# Mutating an antibody Fv against ArdR

The target is the antirestriction protein ArdR from the Pseudomonas syringae group. The site combines strands rich in aromatic residues with neighboring helices and loops that carry several acidic side chains.

Target sequence: MQQLIEALRSTAAKWRAGNLEYREGVVLIWQGAVYGWKDSLRDPSDENPGVYAVNETDHIFIAEGGDECNGAKCWVAAVLDNK

Starting Fv: VH: QVQLQESGPGLVKPSETLSLTCTVSGGSISSGFQYFGWIRQPPGKGLEWIGSIFNQGMILYNPSLKSRVTISVDTSKNQFSLKMNSMTAADTAVYYCARDGNKPDREKELRPNGNFEYWGQGTLVTVSS VL: QSALTQPPSVSGAPGQRVAISCTGSSAKIRAFTNIHWYQQLPRTAPKLLIYGNDKRPSGVPDRFSGSQSGTSASLVITGLQPEDEADYFCQSGNIRSLTVVFGTGTKVTVL

Structure prediction before any mutation:
């Protein structure tokens, strides 16, 4: 769990280092790879459930609820050890 | 201007592996938010998406072909490649590489939008014994 | 996964209007699915004609227009010209899985 958090933050930071004009918003990560960026944490239904978003201060969110056909229902702060 | 050029053999024997390379010029394969795809077209038939690579690492495949397709990228050569195993006569087609178009609202969002604005000339691959 | 169905062919005389439908086979396709259209002249690579349902790239005449509603999209050519004789393909991308599906293709014949 801690390794996942560190990997997400590292992945987002690497992407931002290569894309310096994108200093705010959220980096979108699916299965360990960046696939997008949005100017804010909005419109969860654009994303699959299970997508991670990493903001400019390294806070991590996960898209939850819904399905691939309809997209996720909400963004939730990612919490370690949640069963 | 961005240009793409396919290269590889025009003839492949049945059961062998096709290997094609797309060379990108007029732009870096590693810059920005770019979506590169392989598309094929059997003679006289429609277009079929084979797979794509996004952001230098995320690789996506057509589910019907996934078991025998591998896509890879070589950023140092500004190239991406297609391997397709177990070729049959049904795989005879023109193979195209392509790149998505520019993102119109880069201030709000970056993501693949799925259009293919830049296309290679295509290369005919014939599967024959 | 769903295919996008197009009529195999349509025809019109010069100056006429033709329309090409592109229909999803699944009721799960959202109204916000972006549909793209390509023109393919004989023995050439496809050319992007319409993107994002209704937008034209620079250099595409305004007699080409696109629209989308529900699981169906349409390409309309007004003022049909001989050079419009080509194959036309629609395409959708699933914005969440990032997969690509092409339509079955339509041959436009100019009479």
């Amino acid at each position: 769990m801690q390794q996942l958090i560190e990997a997400l933050r590292s992945t987002a930071a690497k992407w931002r280092a290569g894309n310096l004009e994108y200093r705010e918003g959220v980096v979108l990560i699916w299965q360990g790879a960046v696939y997008g960026w949005k100017d804010s944490l909005r419109d969860p239904s654009d994303e699959n459930p299970g997508v991670y978003a990493v903001n400019e201060t390294d806070h991590i969110f996960i898209a939850e609820g819904g399905d691939e056909c309809n997209g996720a229902k909400c963004w939730v702060a990612a919490v370690l050890d949640n069963k | 201007q961005v240009q793409l050029q396919e290269s590889g053999p025009g003839l492949v024997k049945p059961s062998e592996t096709l290997s094609l390379t797309c060379t990108v010029s007029g732009g870096s394969i590693s810059s920005g938010f770019q979506y590169f795809g392989w598309i094929r077209q059997p003679p006289g038939k429609g277009l079929e998406w084979i797979g794509s690579i996004f952001n230098q690492g995320m690789i996506l495949y057509n589910p019907s072909l996934k078991s025998r397709v591998t896509i890879s990228v070589d950023t140092s050569k500004n190239q991406f490649s297609l391997k397709m195993n177990s070729m049959t006569a049904a795989d005879t087609a023109v193979y195209y590489c392509a790149r998505d178009g520019n993102k119109p609202d880069r201030e709000k969002e970056l993501r693949p939008n799925g259009n293919f604005e830049y296309w290679g000339q295509g290369t005919l691959v014939t599967v024959s014994s | 996964q769903s295919a996008l169905t197009q009529p195999p062919s349509v025809s019109g005389a010069p100056g006429q209007r033709v329309a090409i439908s592109c229909t999803g086979s699944s009721a799960k396709i959202r109204a916000f699915t972006n549909i793209h259209w390509y023109q393919q002249l004989p023995r050439t690579a496809p050319k992007l004609l319409i993107y994002g349902n209704d937008k034209r790239p620079s250099g595409v005449p305004d007699r080409f227009s696109g629209s989308q509603s529900g699981t169906s999209a349409s390409l309309v050519i007004t003022g049909l010209q001989p050079e419009d004789e080509a194959d036309y393909f629609c395409q959708s991308g699933n914005i969440r899985s990032l997969t690509v599906v092409f339509g079955t293709g339509t041959k436009v014949t100019v009479l």

All structures and binding effects here are model predictions, not experimental findings. Numbering is sequential along each chain. Antibody residues are marked VH or VL, and unmarked residues belong to ArdR. Each design is built on and compared with the reference, the best design so far.

## VH F33->Y / VH R111->Q

What do an added hydroxyl in CDR-H1 and a lost charge in CDR-H3 do?

Predicted affinity decreases. VH Y33 hydrogen-bonds to the Y35 backbone but loses the phenylalanine's contact with W15 and G36. VH Q111 meets L28 and turns a salt bridge with E47 into a hydrogen bond. Either trade could be responsible.

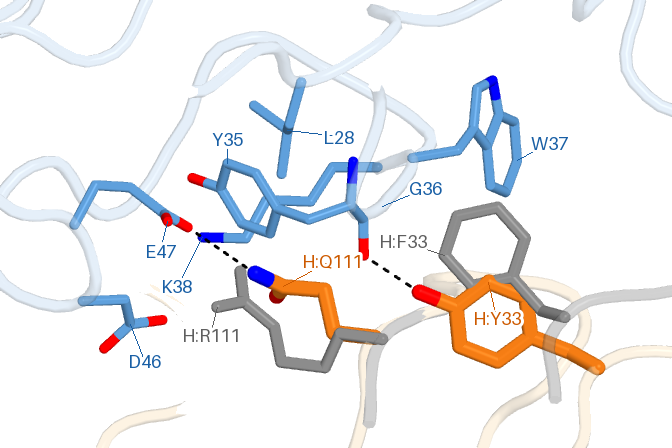
VH R111->Q and VH F33->Y near target Y35, K38 and E47, with old side chains gray, new ones orange and target residues blue. Here and below, any dashes link polar atoms that lie close in one sampled model; the text goes by what most predictions agree on, which may be fewer bonds.

## VH M58->F / VH P112->W / VL K28->V / VL R96->S

How do three hydrophobic replacements and a serine fare?

Computed binding goes down. VL R96 hydrogen-bonds to the backbone of S45, E68 and C69 and lies against D46 to N48, whereas serine only grazes N48, a likely cost. VH W112 gains contact with Y35, VH F58 loses it, and VL residue 28 stays off the target.

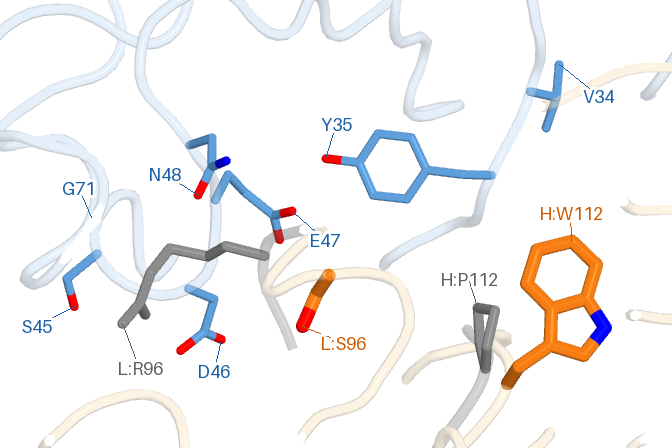
VL R96->S and VH P112->W with target Y35 and S45 to N48.

## VH R106->E / VH E107->D / VL R30->H / VL R96->I

What happens when three arginines go and an acid is shortened?

Predicted binding is about the same, and the starting design remains the reference. VH residue 106 loses its bonds to E21 and Y22, while VH D107 and VL H30 stay peripheral. VL I96 gives up arginine's hydrogen bonds but rests against W30, Y35 and N48, and VL F32 moves onto D46 to N48. This new packing may compensate.

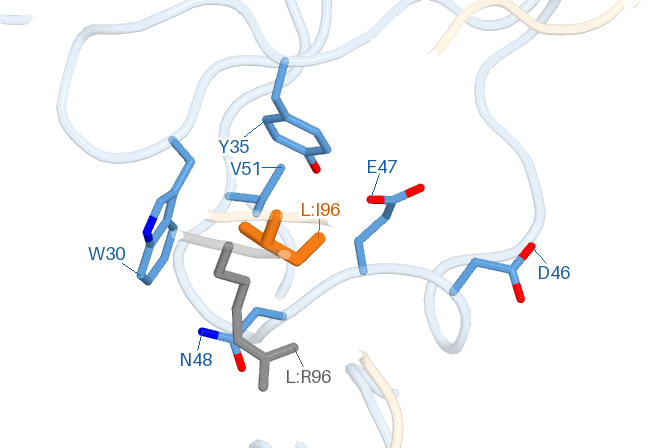
VL R96->I near target W30, Y35 and N48, with the old binder superimposed on the new pose.

## VH F33->L / VH K108->G

What follows from trimming side chains in CDR-H1 and CDR-H3?

Predicted affinity increases, and this design becomes the reference. VH L33 sits against V34 and Y35 instead of W15 and G36, and the neighboring VH G32 gains backbone hydrogen bonds to W15 and N19. The smaller side chain may let the loop settle closer. VH G108 keeps lysine's bonds to D39 and R42, which use its backbone, and VH R106 gains a salt bridge with D46.

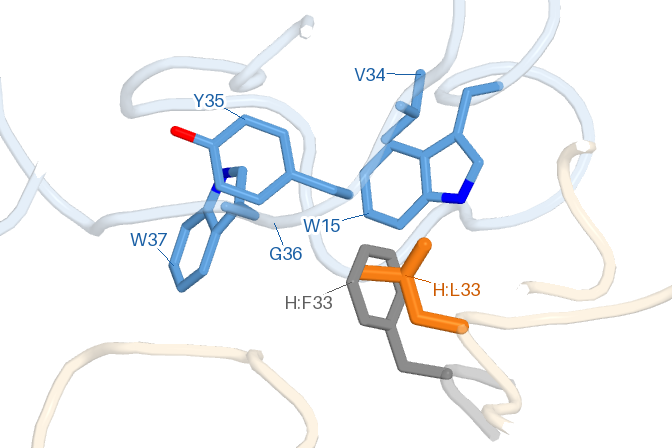
VH F33->L beside target W15, V34, Y35 and G36.

## VH E109->N / VL R96->H

How does the complex respond to swapping two charged residues for polar ones?

The pair is predicted to be harmful. VH N109 removes a like charge near D46 and hydrogen-bonds to R42, which looks favorable. However, VL H96 loses arginine's hydrogen bonds to the backbone of S45, E68 and C69, probably the greater effect.

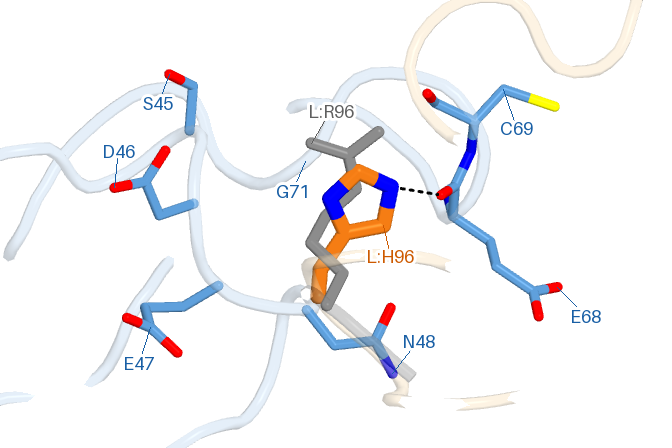
VL R96->H among target S45, E47, N48, E68 and C69.

## VH Q56->T / VH M58->L

What do two shorter, branched side chains do in CDR-H2?

They are predicted to stabilize the complex, and both carry forward. VH T56 gives up glutamine's contact with W15 but stays against V34 and adds a hydrogen bond to its backbone. A short hydroxyl side chain plausibly suits this exposed stretch of strand. VH L58 keeps methionine's contact with W30, though not with Y35.

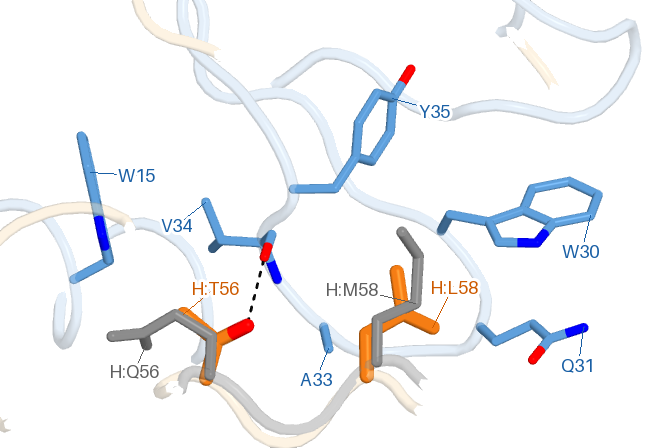
VH Q56->T and VH M58->L near target W15, W30, V34 and Y35.

## VH G108->N / VL N94->D

Does an added amide in CDR-H3, with an acid in CDR-L3, matter?

These mutations are predicted to be harmless but no help, so the reference stands. VH N108 keeps the backbone bonds to D39 and R42 and adds some contact with D39. VL residue 94 loses only a marginal contact with E68.

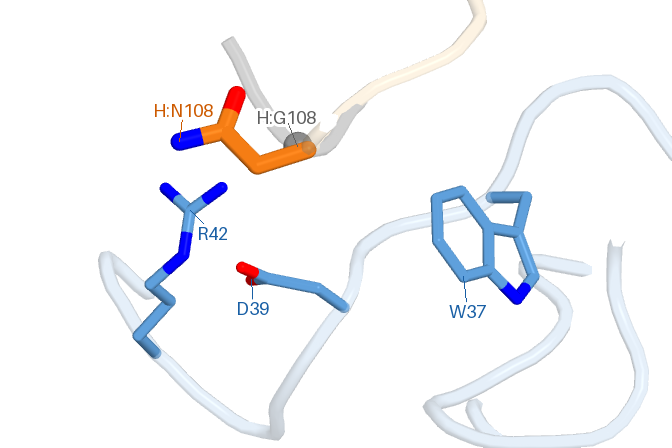
VH G108->N beside target D39 and R42.

## VH G108->K / VL I95->R / VL L98->F / VL T99->V

What comes of restoring the lysine while remodeling CDR-L3?

Predicted binding is stronger, and all four mutations enter the reference. The contacts do not explain why. VH K108 makes the same backbone bonds, VL R95 and VL V99 make no lasting contact, and VH R106 even loses salt bridges with D43 and D46. VL F98 may cover Y35 better than leucine, but its effect is not isolated.

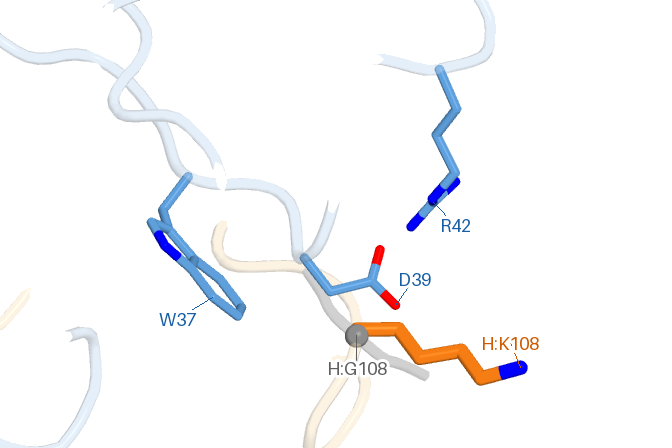
VH G108->K with target W37, D39 and R42.

## VH T56->Q / VL R95->I

What if these two positions return to their starting residues?

Computed binding goes down. VH Q56 regains W15 but loses the hydrogen bond to the V34 backbone, supporting a role for threonine. VL I95 only brushes D46, although removing a positive charge near this acidic region could also matter.

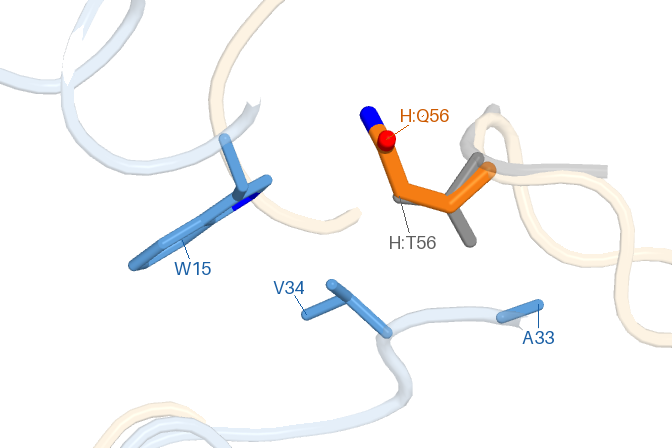
VH T56->Q near target W15, A33 and V34.

## VH G32->D / VH L58->W

How do an acid in CDR-H1 and a large ring in CDR-H2 fare?

Predicted affinity decreases. VH D32 touches W15 but lacks glycine's backbone hydrogen bonds to W15 and N19, suggesting that a side chain hinders the close approach. VH W58 adds Y35 to the contact with W30, without a net benefit for the pair.

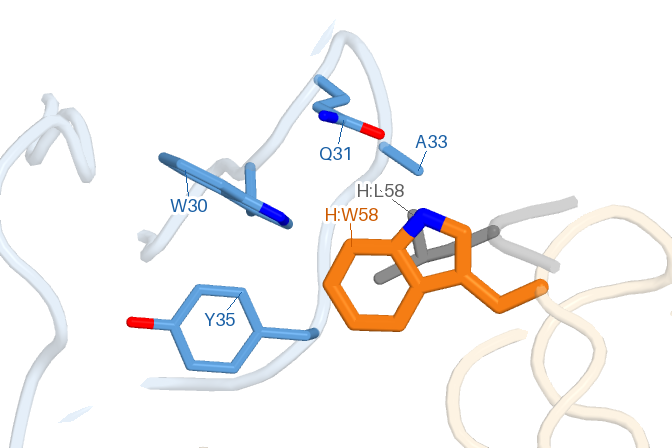
VH L58->W beside target W30 and Y35.

## VH G57->A / VH L58->I / VH L110->F / VL F98->W

What is the effect of four hydrophobic replacements, three of them larger?

Predicted binding is far weaker. VH F110 keeps leucine's contacts with W15, Y22 and W37, VH I58 adds A33, and VL W98 adds W30. VH A57, like glycine, only skims A33, but the adjacent VH T56 loses V34 altogether. Crowding is a plausible cause, though no single mutation can be blamed.

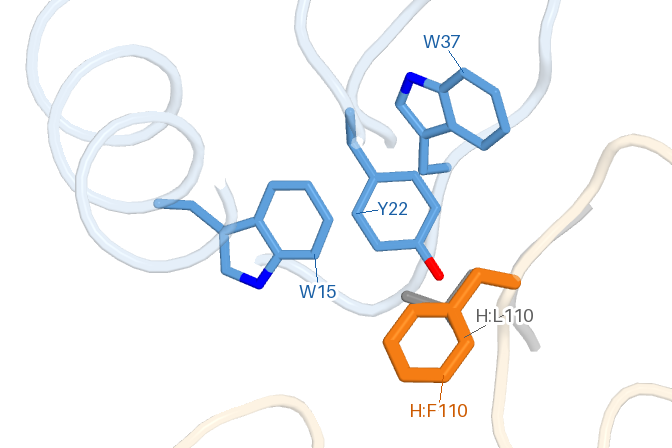
VH L110->F among target W15, Y22 and W37.

## VH G57->E / VH L58->N

What happens when the CDR-H2 tip becomes more polar?

The change is predicted to destabilize the complex. VH E57 forms a salt bridge with K14, but VH N58 leaves W30 for A33. VH T56 again loses V34, and VH G32 loses its bond to W15. The new ion pair apparently cannot repay these losses.

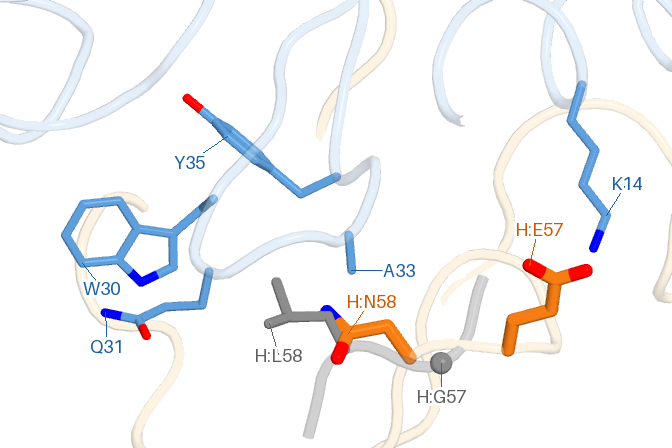
VH L58->N and VH G57->E near target K14, W30 and A33.

## VH L58->R / VL F98->Y

How do a charge and a hydroxyl fare at two hydrophobic positions?

Computed binding goes down. VH R58 still lies against W30, but brings a charge with no salt-bridge partner. VL Y98 keeps only a glancing contact with Y35. Both may suit this aromatic patch less well than the nonpolar residues they replace.

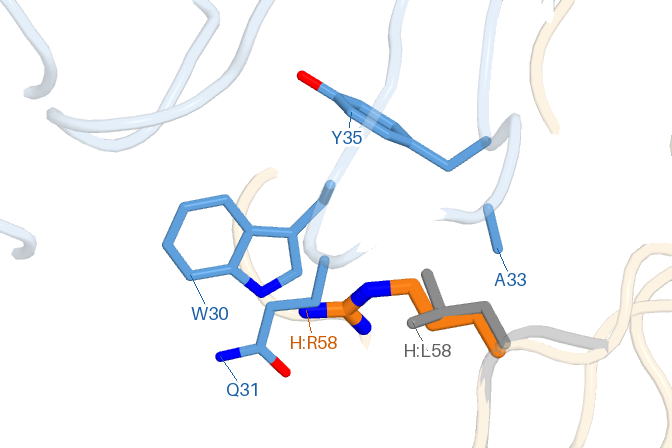
VH L58->R with target W30, A33 and Y35.

## VH G57->K / VH R111->P / VL R96->N / VL F98->G

What follows when a lysine arrives and three large side chains go?

Predicted affinity decreases sharply, and the pose shifts. VH P111 cannot make the salt bridge with E47, and VL N96 abandons arginine's hydrogen bonds to rest on Y35. VL G98 loses Y35, and VH K57 finds no partner. Removing several anchors together probably explains the size of the drop.

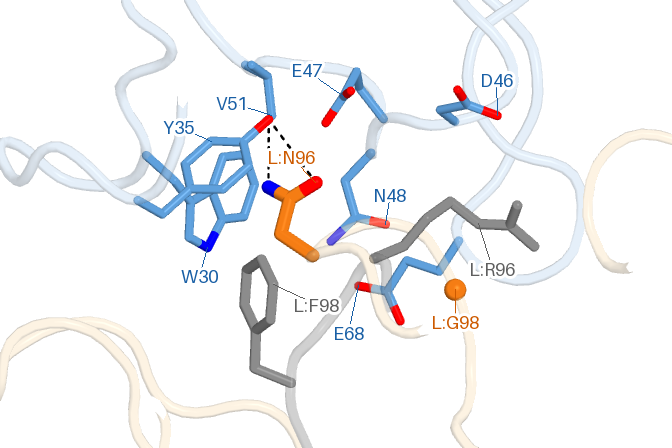
VL R96->N and VL F98->G near target Y35, E47, N48 and E68.

## VH G32->Y / VH F54->Q / VH L110->V / VL F98->Q

What do a new ring, two glutamines and a valine do together?

They are predicted to be very harmful. VH Y32 keeps the backbone bond to W15 but not N19, and the shorter VH V110 no longer reaches W15. VH Q54 still touches Y35, while VL Q98 does not. Thinner hydrophobic cover over W15 and Y35 is a likely cost.

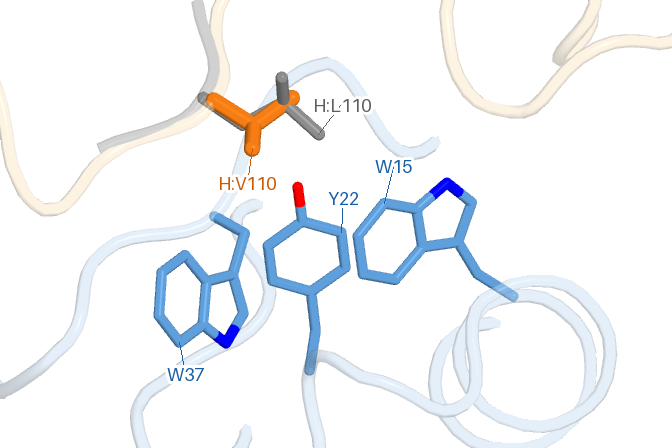
VH L110->V with target W15, Y22 and W37.

## VH G32->L / VH T56->R / VH P112->R / VL F98->Y

How does the complex take larger side chains in four loops?

Predicted binding is much weaker, so the reference is unchanged. VH L32 loses the bonds to W15 and N19, VH R56 leaves V34 and merely grazes G18, and VH R112 makes no stable contact. VL Y98 trades Y35 for W30 and a hydrogen bond to N48. The lost VH hydrogen bonds probably contribute.

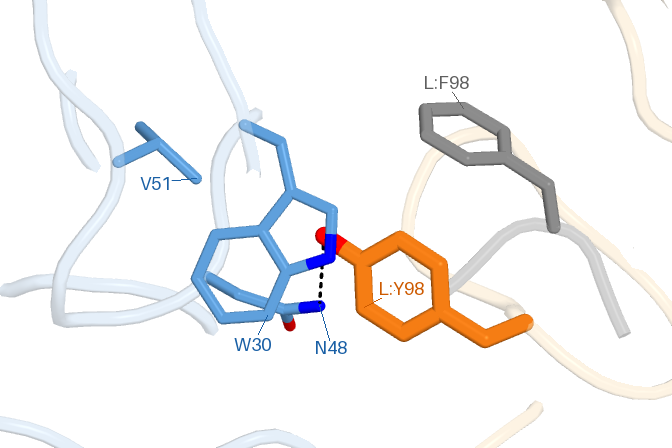
VL F98->Y near target W30 and N48, with the old binder superimposed on the new pose.

## The resulting design

The best design carries VH F33->L / VH Q56->T / VH M58->L / VL I95->R / VL L98->F / VL T99->V, with VH K108 restored. Its predicted binding is far stronger than the starting design's, and its interface is modeled with confidence.

Final Fv: VH: QVQLQESGPGLVKPSETLSLTCTVSGGSISSGLQYFGWIRQPPGKGLEWIGSIFNTGLILYNPSLKSRVTISVDTSKNQFSLKMNSMTAADTAVYYCARDGNKPDREKELRPNGNFEYWGQGTLVTVSS VL: QSALTQPPSVSGAPGQRVAISCTGSSAKIRAFTNIHWYQQLPRTAPKLLIYGNDKRPSGVPDRFSGSQSGTSASLVITGLQPEDEADYFCQSGNRRSFVVVFGTGTKVTVL

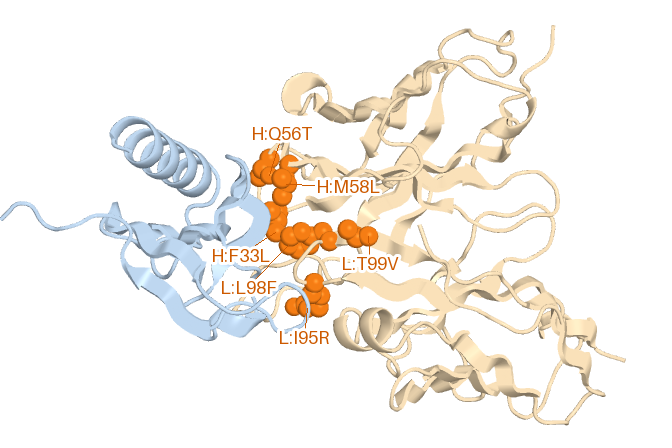
The final complex, with ArdR pale blue, the Fv pale orange and side chains that differ from the start as orange spheres.

## What ArdR wants from a binder

Most mutations are tested in groups, so preferences at single positions are inferences.

On the aromatic surface, the predictions favor nonpolar side chains of well-matched size: VH L33, VH F54 and VL F98 around Y35, VH L58 on W30, and VH L110 among W15, Y22 and W37. They also favor small residues for close hydrogen bonds, with VH G32 at W15 and N19 and VH T56 at the V34 backbone. VH residue 108 binds through its backbone and appears to tolerate lysine, glycine or asparagine.

At the acidic region, they favor VH R111 for its salt bridge with E47 and VL R96 for its hydrogen bonds to the target backbone. Only an isoleucine design with new packing holds level without VL R96.

The predictions argue against side chains at VH 32 or 57, long ones at VH 56, and bulky or polar replacements at VH 58 and VL 98. A new contact is a poor bargain when it displaces established ones.